A glutamate on one strand of the target, a DUF5666 domain-containing protein from Chloroflexota, draws a cluster of hydrogen bonds from the starting nanobody. All structures here are models, and every effect on binding is a prediction drawn from them rather than a measurement.

Target: MALILFQFAVLSCAKAMTDSDLGIDRGLVSEVSALSLTTVNWFEIEAEAGTVIRFRAEGSLGEFTPSHLRQHMITGEPVLVSFVIRKGEKIAIEVEDSSLP

Starting nanobody: QVQLQESGGGLVQAGGSLRLSCAASGYIPSIHVMGWYRQAPGKEREFVAAIFSRRTTVYADSVKGRFTISRDNAKNTVYLQMNSLKPEDTAVYYCAAITPGYGFSLYWGQGTQVTVSS

Predicted complex (target, then binder):
């Protein structure tokens, strides 16, 4: 019962975020799919509530190559992902080291 | 507790240009995304352009090549240079900002009217 109510609260916050096509998410990298040594296809993060969030990449993510993202999986250092929503998918635009405590 | 103030709207002839500004004030720990939306009477609000913290830009297809978004992080201000304006660009333009904080926060300005006459 309490977990179901908590999930509804999370969905309410997500509804407020869909008032725009823009967003940010923070979490621990949990999976990385690569198209090449330098090109990310998609990756996933695990957010604070344990929710897994998938992002597609449509171009370079700068220094966040597939190997750099996999380093974050190993070290457990979280990332901050800035994205746009297109056709119901989150498209990563920028990735940063999370400097927030 | 971020407040957004748009400026630069007005009346302009088709083919003309306007530059919109949006200044953020108040408690501003970090603004990761700033952007513009617009809403014409009787229509849904639509995305126009956004600029991210590392200056990556994204545009709606309808404005690509005509509009340019930029930001001045020292002033916490975003600009929208609108060139080759068309009557269909007529709308109220709203500034938006997204900050990371305790809970994801989305802020809106009050809007500024842009009217493009033929």
């Amino acid at each position: 019962m309490a977990l179901i109510l908590f999930q509804f609260a999370v969905l309410s916050c997500a509804k407020a975020m869909t008032d725009s096509d823009l967003g940010i998410d923070r979490g621990l990298v949990s999976e990385v799919s690569a198209l090449s040594l330098t090109t990310v296809n998609w990756f996933e993060i695990e957010a604070e509530a344990g929710t897994v969030i998938r992002f597609r990449a449509e171009g370079s993510l700068g220094e966040f190559t597939p190997s750099h993202l996999r380093q974050h999986m190993i070290t457990g250092e979280p990332v901050l992902v800035s994205f746009v929503i297109r056709k119901g998918e989150k498209i990563a635009i920028e990735v940063e080291d999370s400097s927030l405590p | 507790q971020v407040q957004l103030q748009e400026s630069g709207g007005g009346l302009v002839q088709a083919g003309g240009s306007l530059r919109l500004s949006c200044a953020a004030s108040g408690y501003i720990p970090s603004i990761h995304v700033m952007g513009w939306y617009r809403q014409a009477p009787g229509k849904e609000r639509e995305f126009v352009a956004a600029i991210f913290s590392r200056r990556t830009t994204v545009y709606a297809d309808s404005v690509k090549g005509r509009f340019t978004i930029s930001r001045d992080n020292a002033k916490n201000t975003v600009y929208l240079q609108m060139n080759s304006l068309k009557p269909e660009d007529t709308a109220v333009y709203y500034c938006a900002a997204i900050t990371p904080g305790y809970g994801f926060s989305l802020y809106w300005g009050q809007g500024t009217q842009v009217t493009v006459s033929s």

Numbering runs sequentially along each chain, without an antibody scheme. The glutamate is target E94, which the binder meets with its CDR2 loop. CDR3 lies against target L22 and I24, and CDR1 touches target L80. Each trial edits the running best, initially the starting nanobody, and is compared with it.

Problem: Binder I98, in CDR3, rests on target L22 and I24. What does I98L do?

Solution: It brings a predicted gain and joins the running best. Leucine touches target L22 and G23, while binder Y37 gains a hydrogen bond to the backbone of target S20. Moving the branch point outward probably fits this strand better while keeping the contact nonpolar.

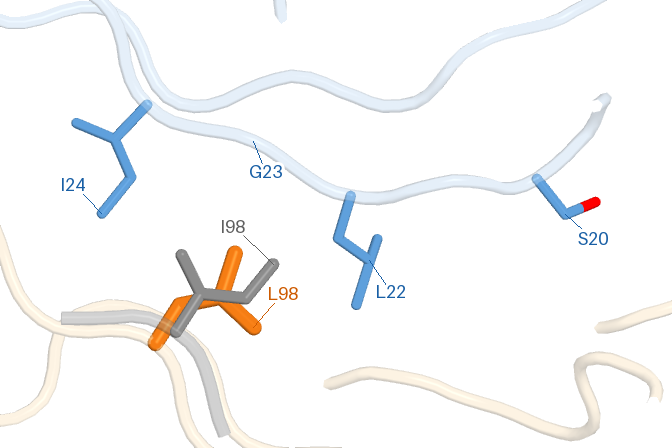
I98L beside target S20, L22, G23 and I24, with the old side chain gray, the new one orange and target residues blue. The close-ups each come from a single predicted structure, whose polar contacts are dashed; the description keeps to bonds found in a majority of the models.

Problem: Binder V33, in CDR1, only grazes target L22 and S82. How does V33I fare?

Solution: A loss is predicted, so valine stays. Isoleucine reaches target I24, but binder Y37 and F47 both lose contact with target S20. The extra carbon may push the neighbouring framework out of position.

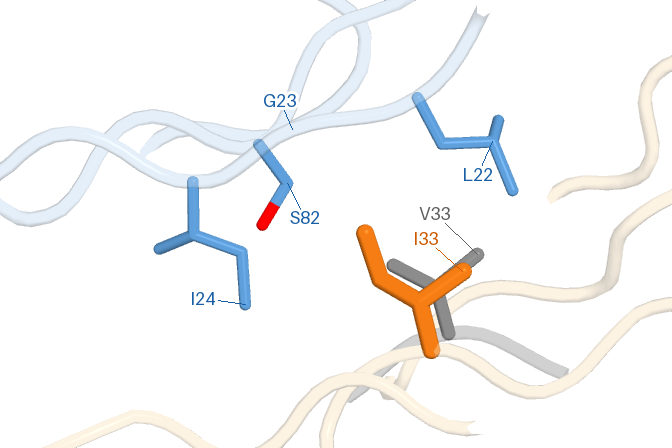
V33I with target L22, G23, I24 and S82.

Problem: Binder F52, in CDR2, lies across target S82, F83, I93 and E94, and F104, in CDR3, covers target G23 and I24. What follows from F52R with F104Y?

Solution: The predicted loss is large, and the pair is dropped. The model cannot place this binder reliably, so there are no new contacts to interpret. Both edits add polarity where phenyl rings were packed, which may be costly, but neither can be blamed individually.

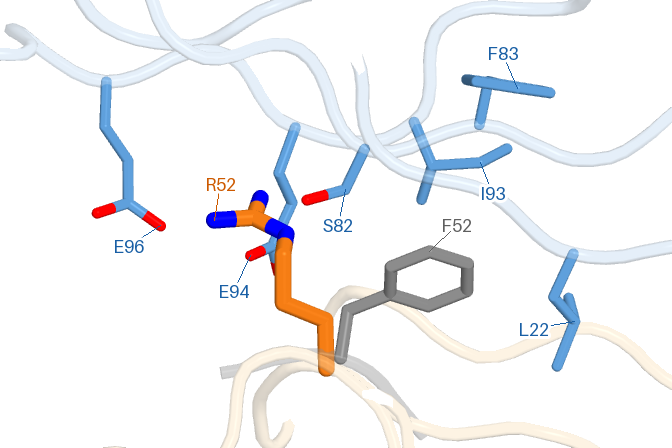
F52R, laid onto the earlier design's pose, with target S82, F83, I93 and E94.

Problem: In CDR2, binder S53 hydrogen-bonds to target E94 and E96, and R54 leans against E94. Both also make backbone hydrogen bonds with E94. What happens with S53A and R54L?

Solution: Together they yield a predicted gain, and both are kept. The serine's side-chain bonds disappear, but both backbone bonds survive and leucine still lies against target E94. The backbone seems to be what counts at these positions, though the contacts do not explain the improvement or show which edit supplies it.

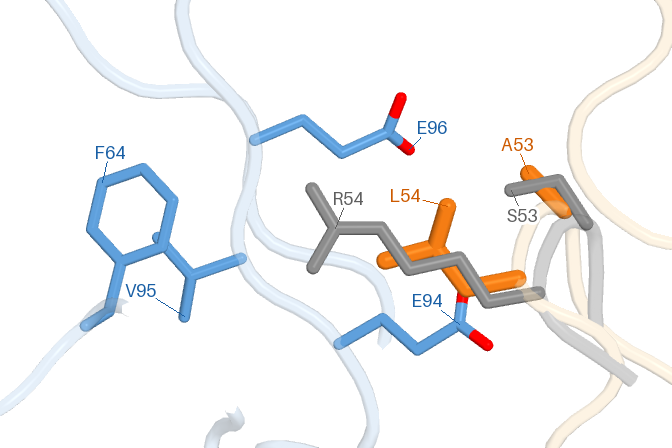
S53A and R54L near target E94, V95 and E96.

Problem: In CDR3, binder P100 sits on target I24 and L80, and Y102 touches target E48. What comes of P100A with Y102D?

Solution: The result is a predicted loss, and neither is kept. Alanine holds only target L80, and aspartate finds no stable partner. Reduced packing could be responsible, as could a negative charge near target E48.

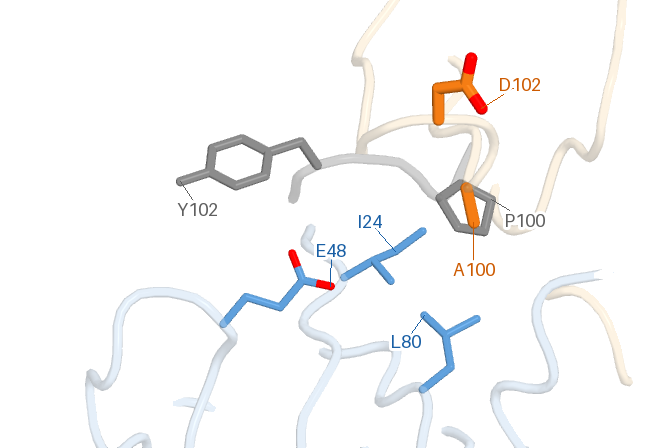
P100A and Y102D with target I24, E48 and L80.

Problem: In the running best, binder V33 now touches target I24. What does V33I do in this setting?

Solution: It again gives a predicted loss and is discarded. Isoleucine touches target L22 as well as I24, but binder F104 loses target G23. In both settings the larger residue gains a contact while neighbours lose theirs, suggesting limited room.

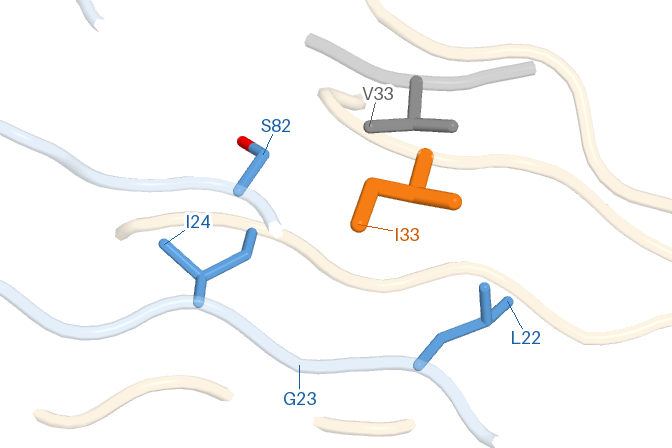
V33I among target L22, G23, I24 and S82.

Problem: Binder G103, in CDR3, just brushes target I24. What is the effect of G103I?

Solution: Glycine stays, because the predicted loss is large. Isoleucine makes no lasting contact, and binder F104 slips off target G23. Glycine permits backbone angles that branched residues resist, so the loop may need it to hold its shape.

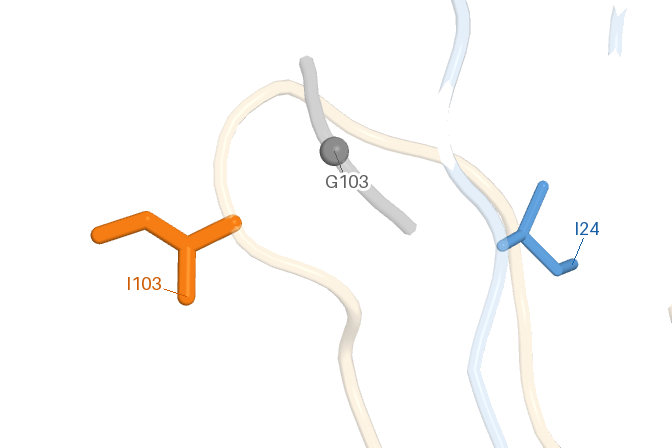
G103I near target I24.

Problem: Binder H32, in CDR1, touches target I24 and L80 and hydrogen-bonds to target E96, while F104 covers target G23 and I24. What do H32R and F104I do together?

Solution: Predicted binding is essentially unchanged, and the running best stands. Arginine keeps the packing and forms a salt bridge with target E96, while isoleucine retains only target I24. The edits could each be neutral, or they could cancel.

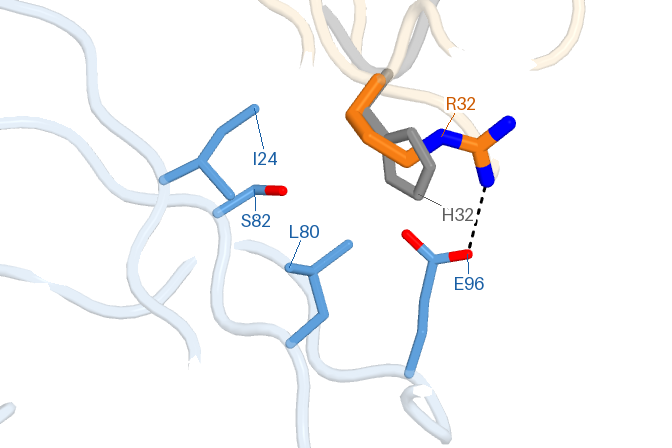
H32R with target I24, L80, S82 and E96.

Problem: Binder P100 rests on target I24 and L80. How does P100A fare alone?

Solution: The models predict a loss, so proline remains. Alanine touches both residues, yet binder F104 loses target G23 and Y37 loses its bond to target S20. Proline's ring restricts the backbone and probably helps position the rest of the loop.

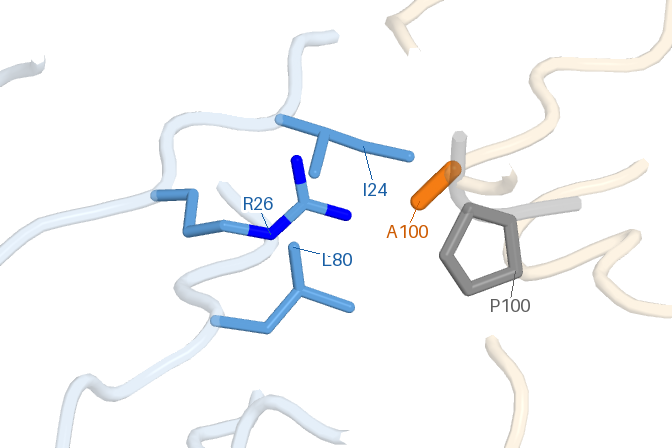
P100A with target I24, R26 and L80.

Problem: Binder G101, in CDR3, has no regular contact, and Y102 touches target E48. What follows from G101D with Y102D?

Solution: This pair is set aside with a predicted loss. Neither aspartate engages the target, and binder F104 loses target G23. Two negative charges may suit this acidic target poorly, although losing glycine's flexibility or tyrosine's contact could also matter.

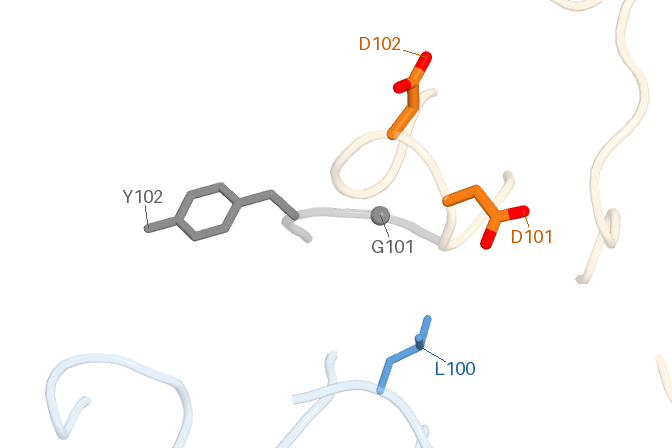
G101D and Y102D near target L100, with the old binder laid onto the new pose.

Problem: Binder T56, in CDR2, touches target I93 and E94 and hydrogen-bonds to E94 through both backbone and side chain. What does T56S change?

Solution: The prediction holds about level, and threonine is retained. Serine gives up target I93 but keeps both kinds of hydrogen bond, so the methyl group appears dispensable.

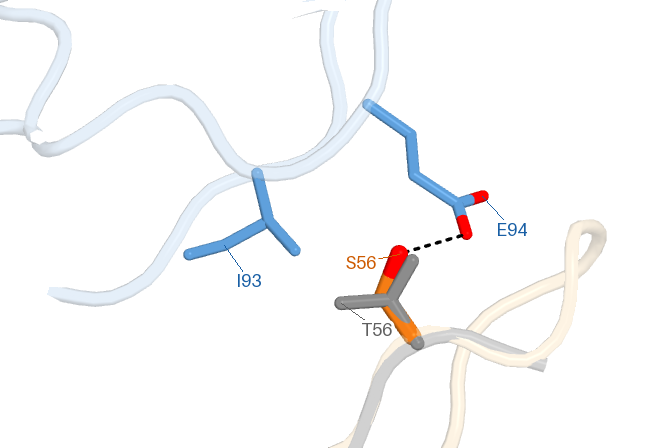
T56S with target I93 and E94, the old binder laid onto the new pose.

Problem: Binder G101 has no fixed partner, while F104 lies on target G23 and I24. What about G101D with F104I?

Solution: A predicted loss rules the pair out. Aspartate again has no partner, isoleucine reaches only target I24, and binder P100 loses I24. CDR3 seems to sit less well, though either edit could be the cause.

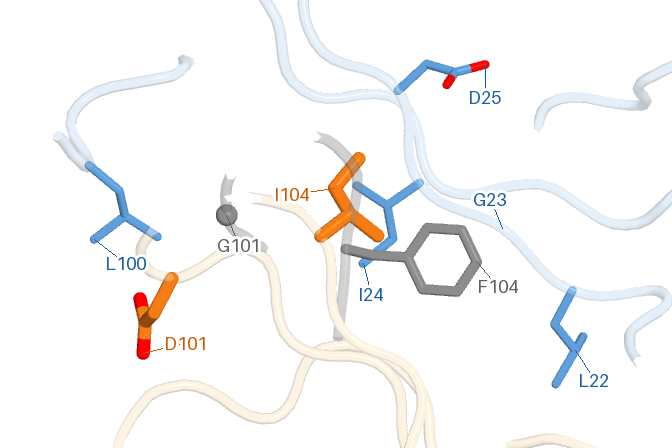
G101D and F104I with target L22, G23, I24 and D25.

Problem: Binder T56 packs against target I93 and E94 and hydrogen-bonds to E94. How does T56I compare?

Solution: It produces a predicted loss and is not kept. Isoleucine preserves the packing but loses both kinds of hydrogen bond. Since serine is tolerated, the hydroxyl is probably the useful part of this side chain.

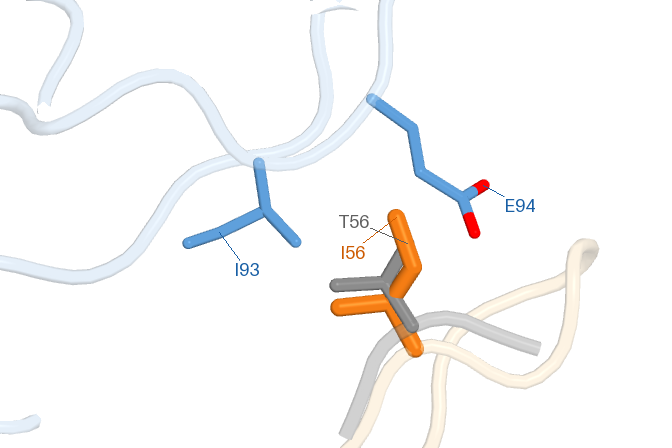
T56I beside target I93 and E94.

Problem: The ring of binder F104 spans target G23 and I24. What does F104I do alone?

Solution: Phenylalanine stays, as the edit brings a predicted loss. Isoleucine keeps target I24 but misses G23, and binder Y37 loses its bond to target S20. Glycine leaves a flat patch of backbone exposed, which a ring probably covers better than a branched chain.

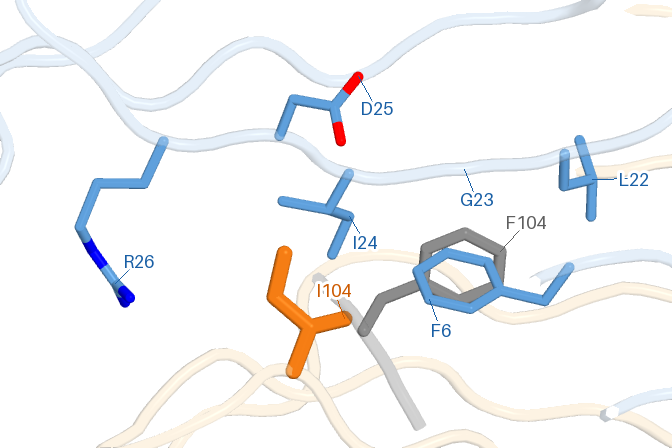
F104I with target L22, G23, I24 and D25.

Problem: Binder H32 touches target I24 and L80 and hydrogen-bonds to target E96. What does H32R do alone?

Solution: A gain is predicted, and arginine enters the running best. It keeps both packing contacts and forms a salt bridge with target E96, its positive charge likely suiting the carboxylate better than a mostly neutral histidine. Binder Y37 loses its bond to target S20 here too, so that bond appears optional. In the earlier pairing, F104I probably cancelled this benefit.

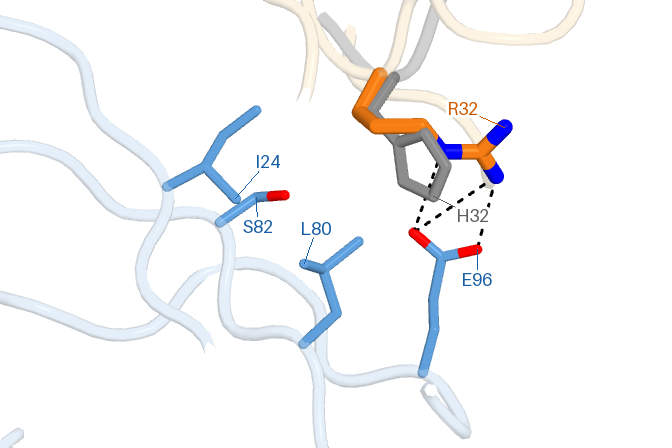
H32R beside target I24, L80, S82 and E96.

Problem: Binder G101 now lightly touches target R26. What does G101D do alone?

Solution: The outcome is a predicted loss, and glycine is retained. Aspartate forms no stable contact, even with target R26. The contacts explain little, but an unpaired charge or a less flexible loop would fit all the G101D variants.

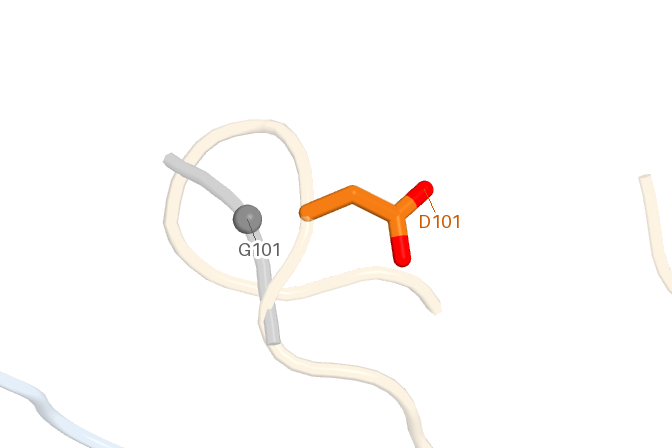
G101D, with the old binder laid onto the new pose and no target residue close enough to be drawn.

The overall best design carries H32R, S53A, R54L and I98L. It shows a large predicted gain over the start, and its interface is modelled with confidence.

Final nanobody: QVQLQESGGGLVQAGGSLRLSCAASGYIPSIRVMGWYRQAPGKEREFVAAIFALRTTVYADSVKGRFTISRDNAKNTVYLQMNSLKPEDTAVYYCAALTPGYGFSLYWGQGTQVTVSS

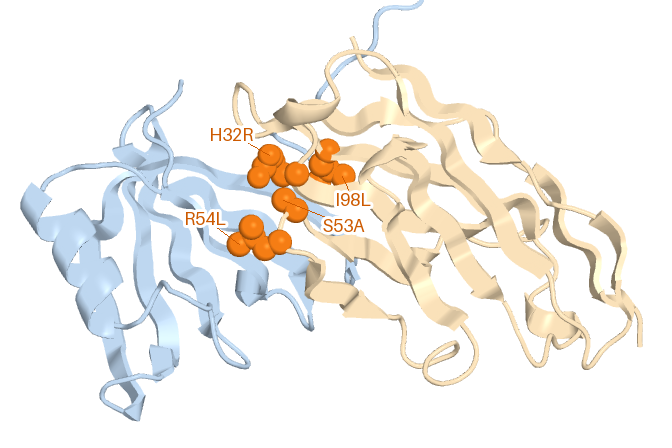
The whole final complex, with the target pale blue, the binder pale orange and side chains that differ from the start as orange spheres.

Against target L22, G23, I24 and L80, the predictions favor well-fitted nonpolar side chains: leucine at binder 98, proline at 100 and phenylalanine at 104. Binder F52 also packs broadly, reaching target L22, S82, I93 and E94, although it is never tested alone. At target E94, the predictions favor backbone hydrogen bonds from CDR2, with alanine and leucine as a pair at binder 53 and 54 and a small hydroxyl-bearing residue at 56. Target E96 is best met by arginine at binder 32.

On the same predictions, avoid enlarging binder V33, replacing the CDR3 glycines or proline, putting aspartates in that loop, trading the ring at 104 for isoleucine, or removing the hydroxyl at 56.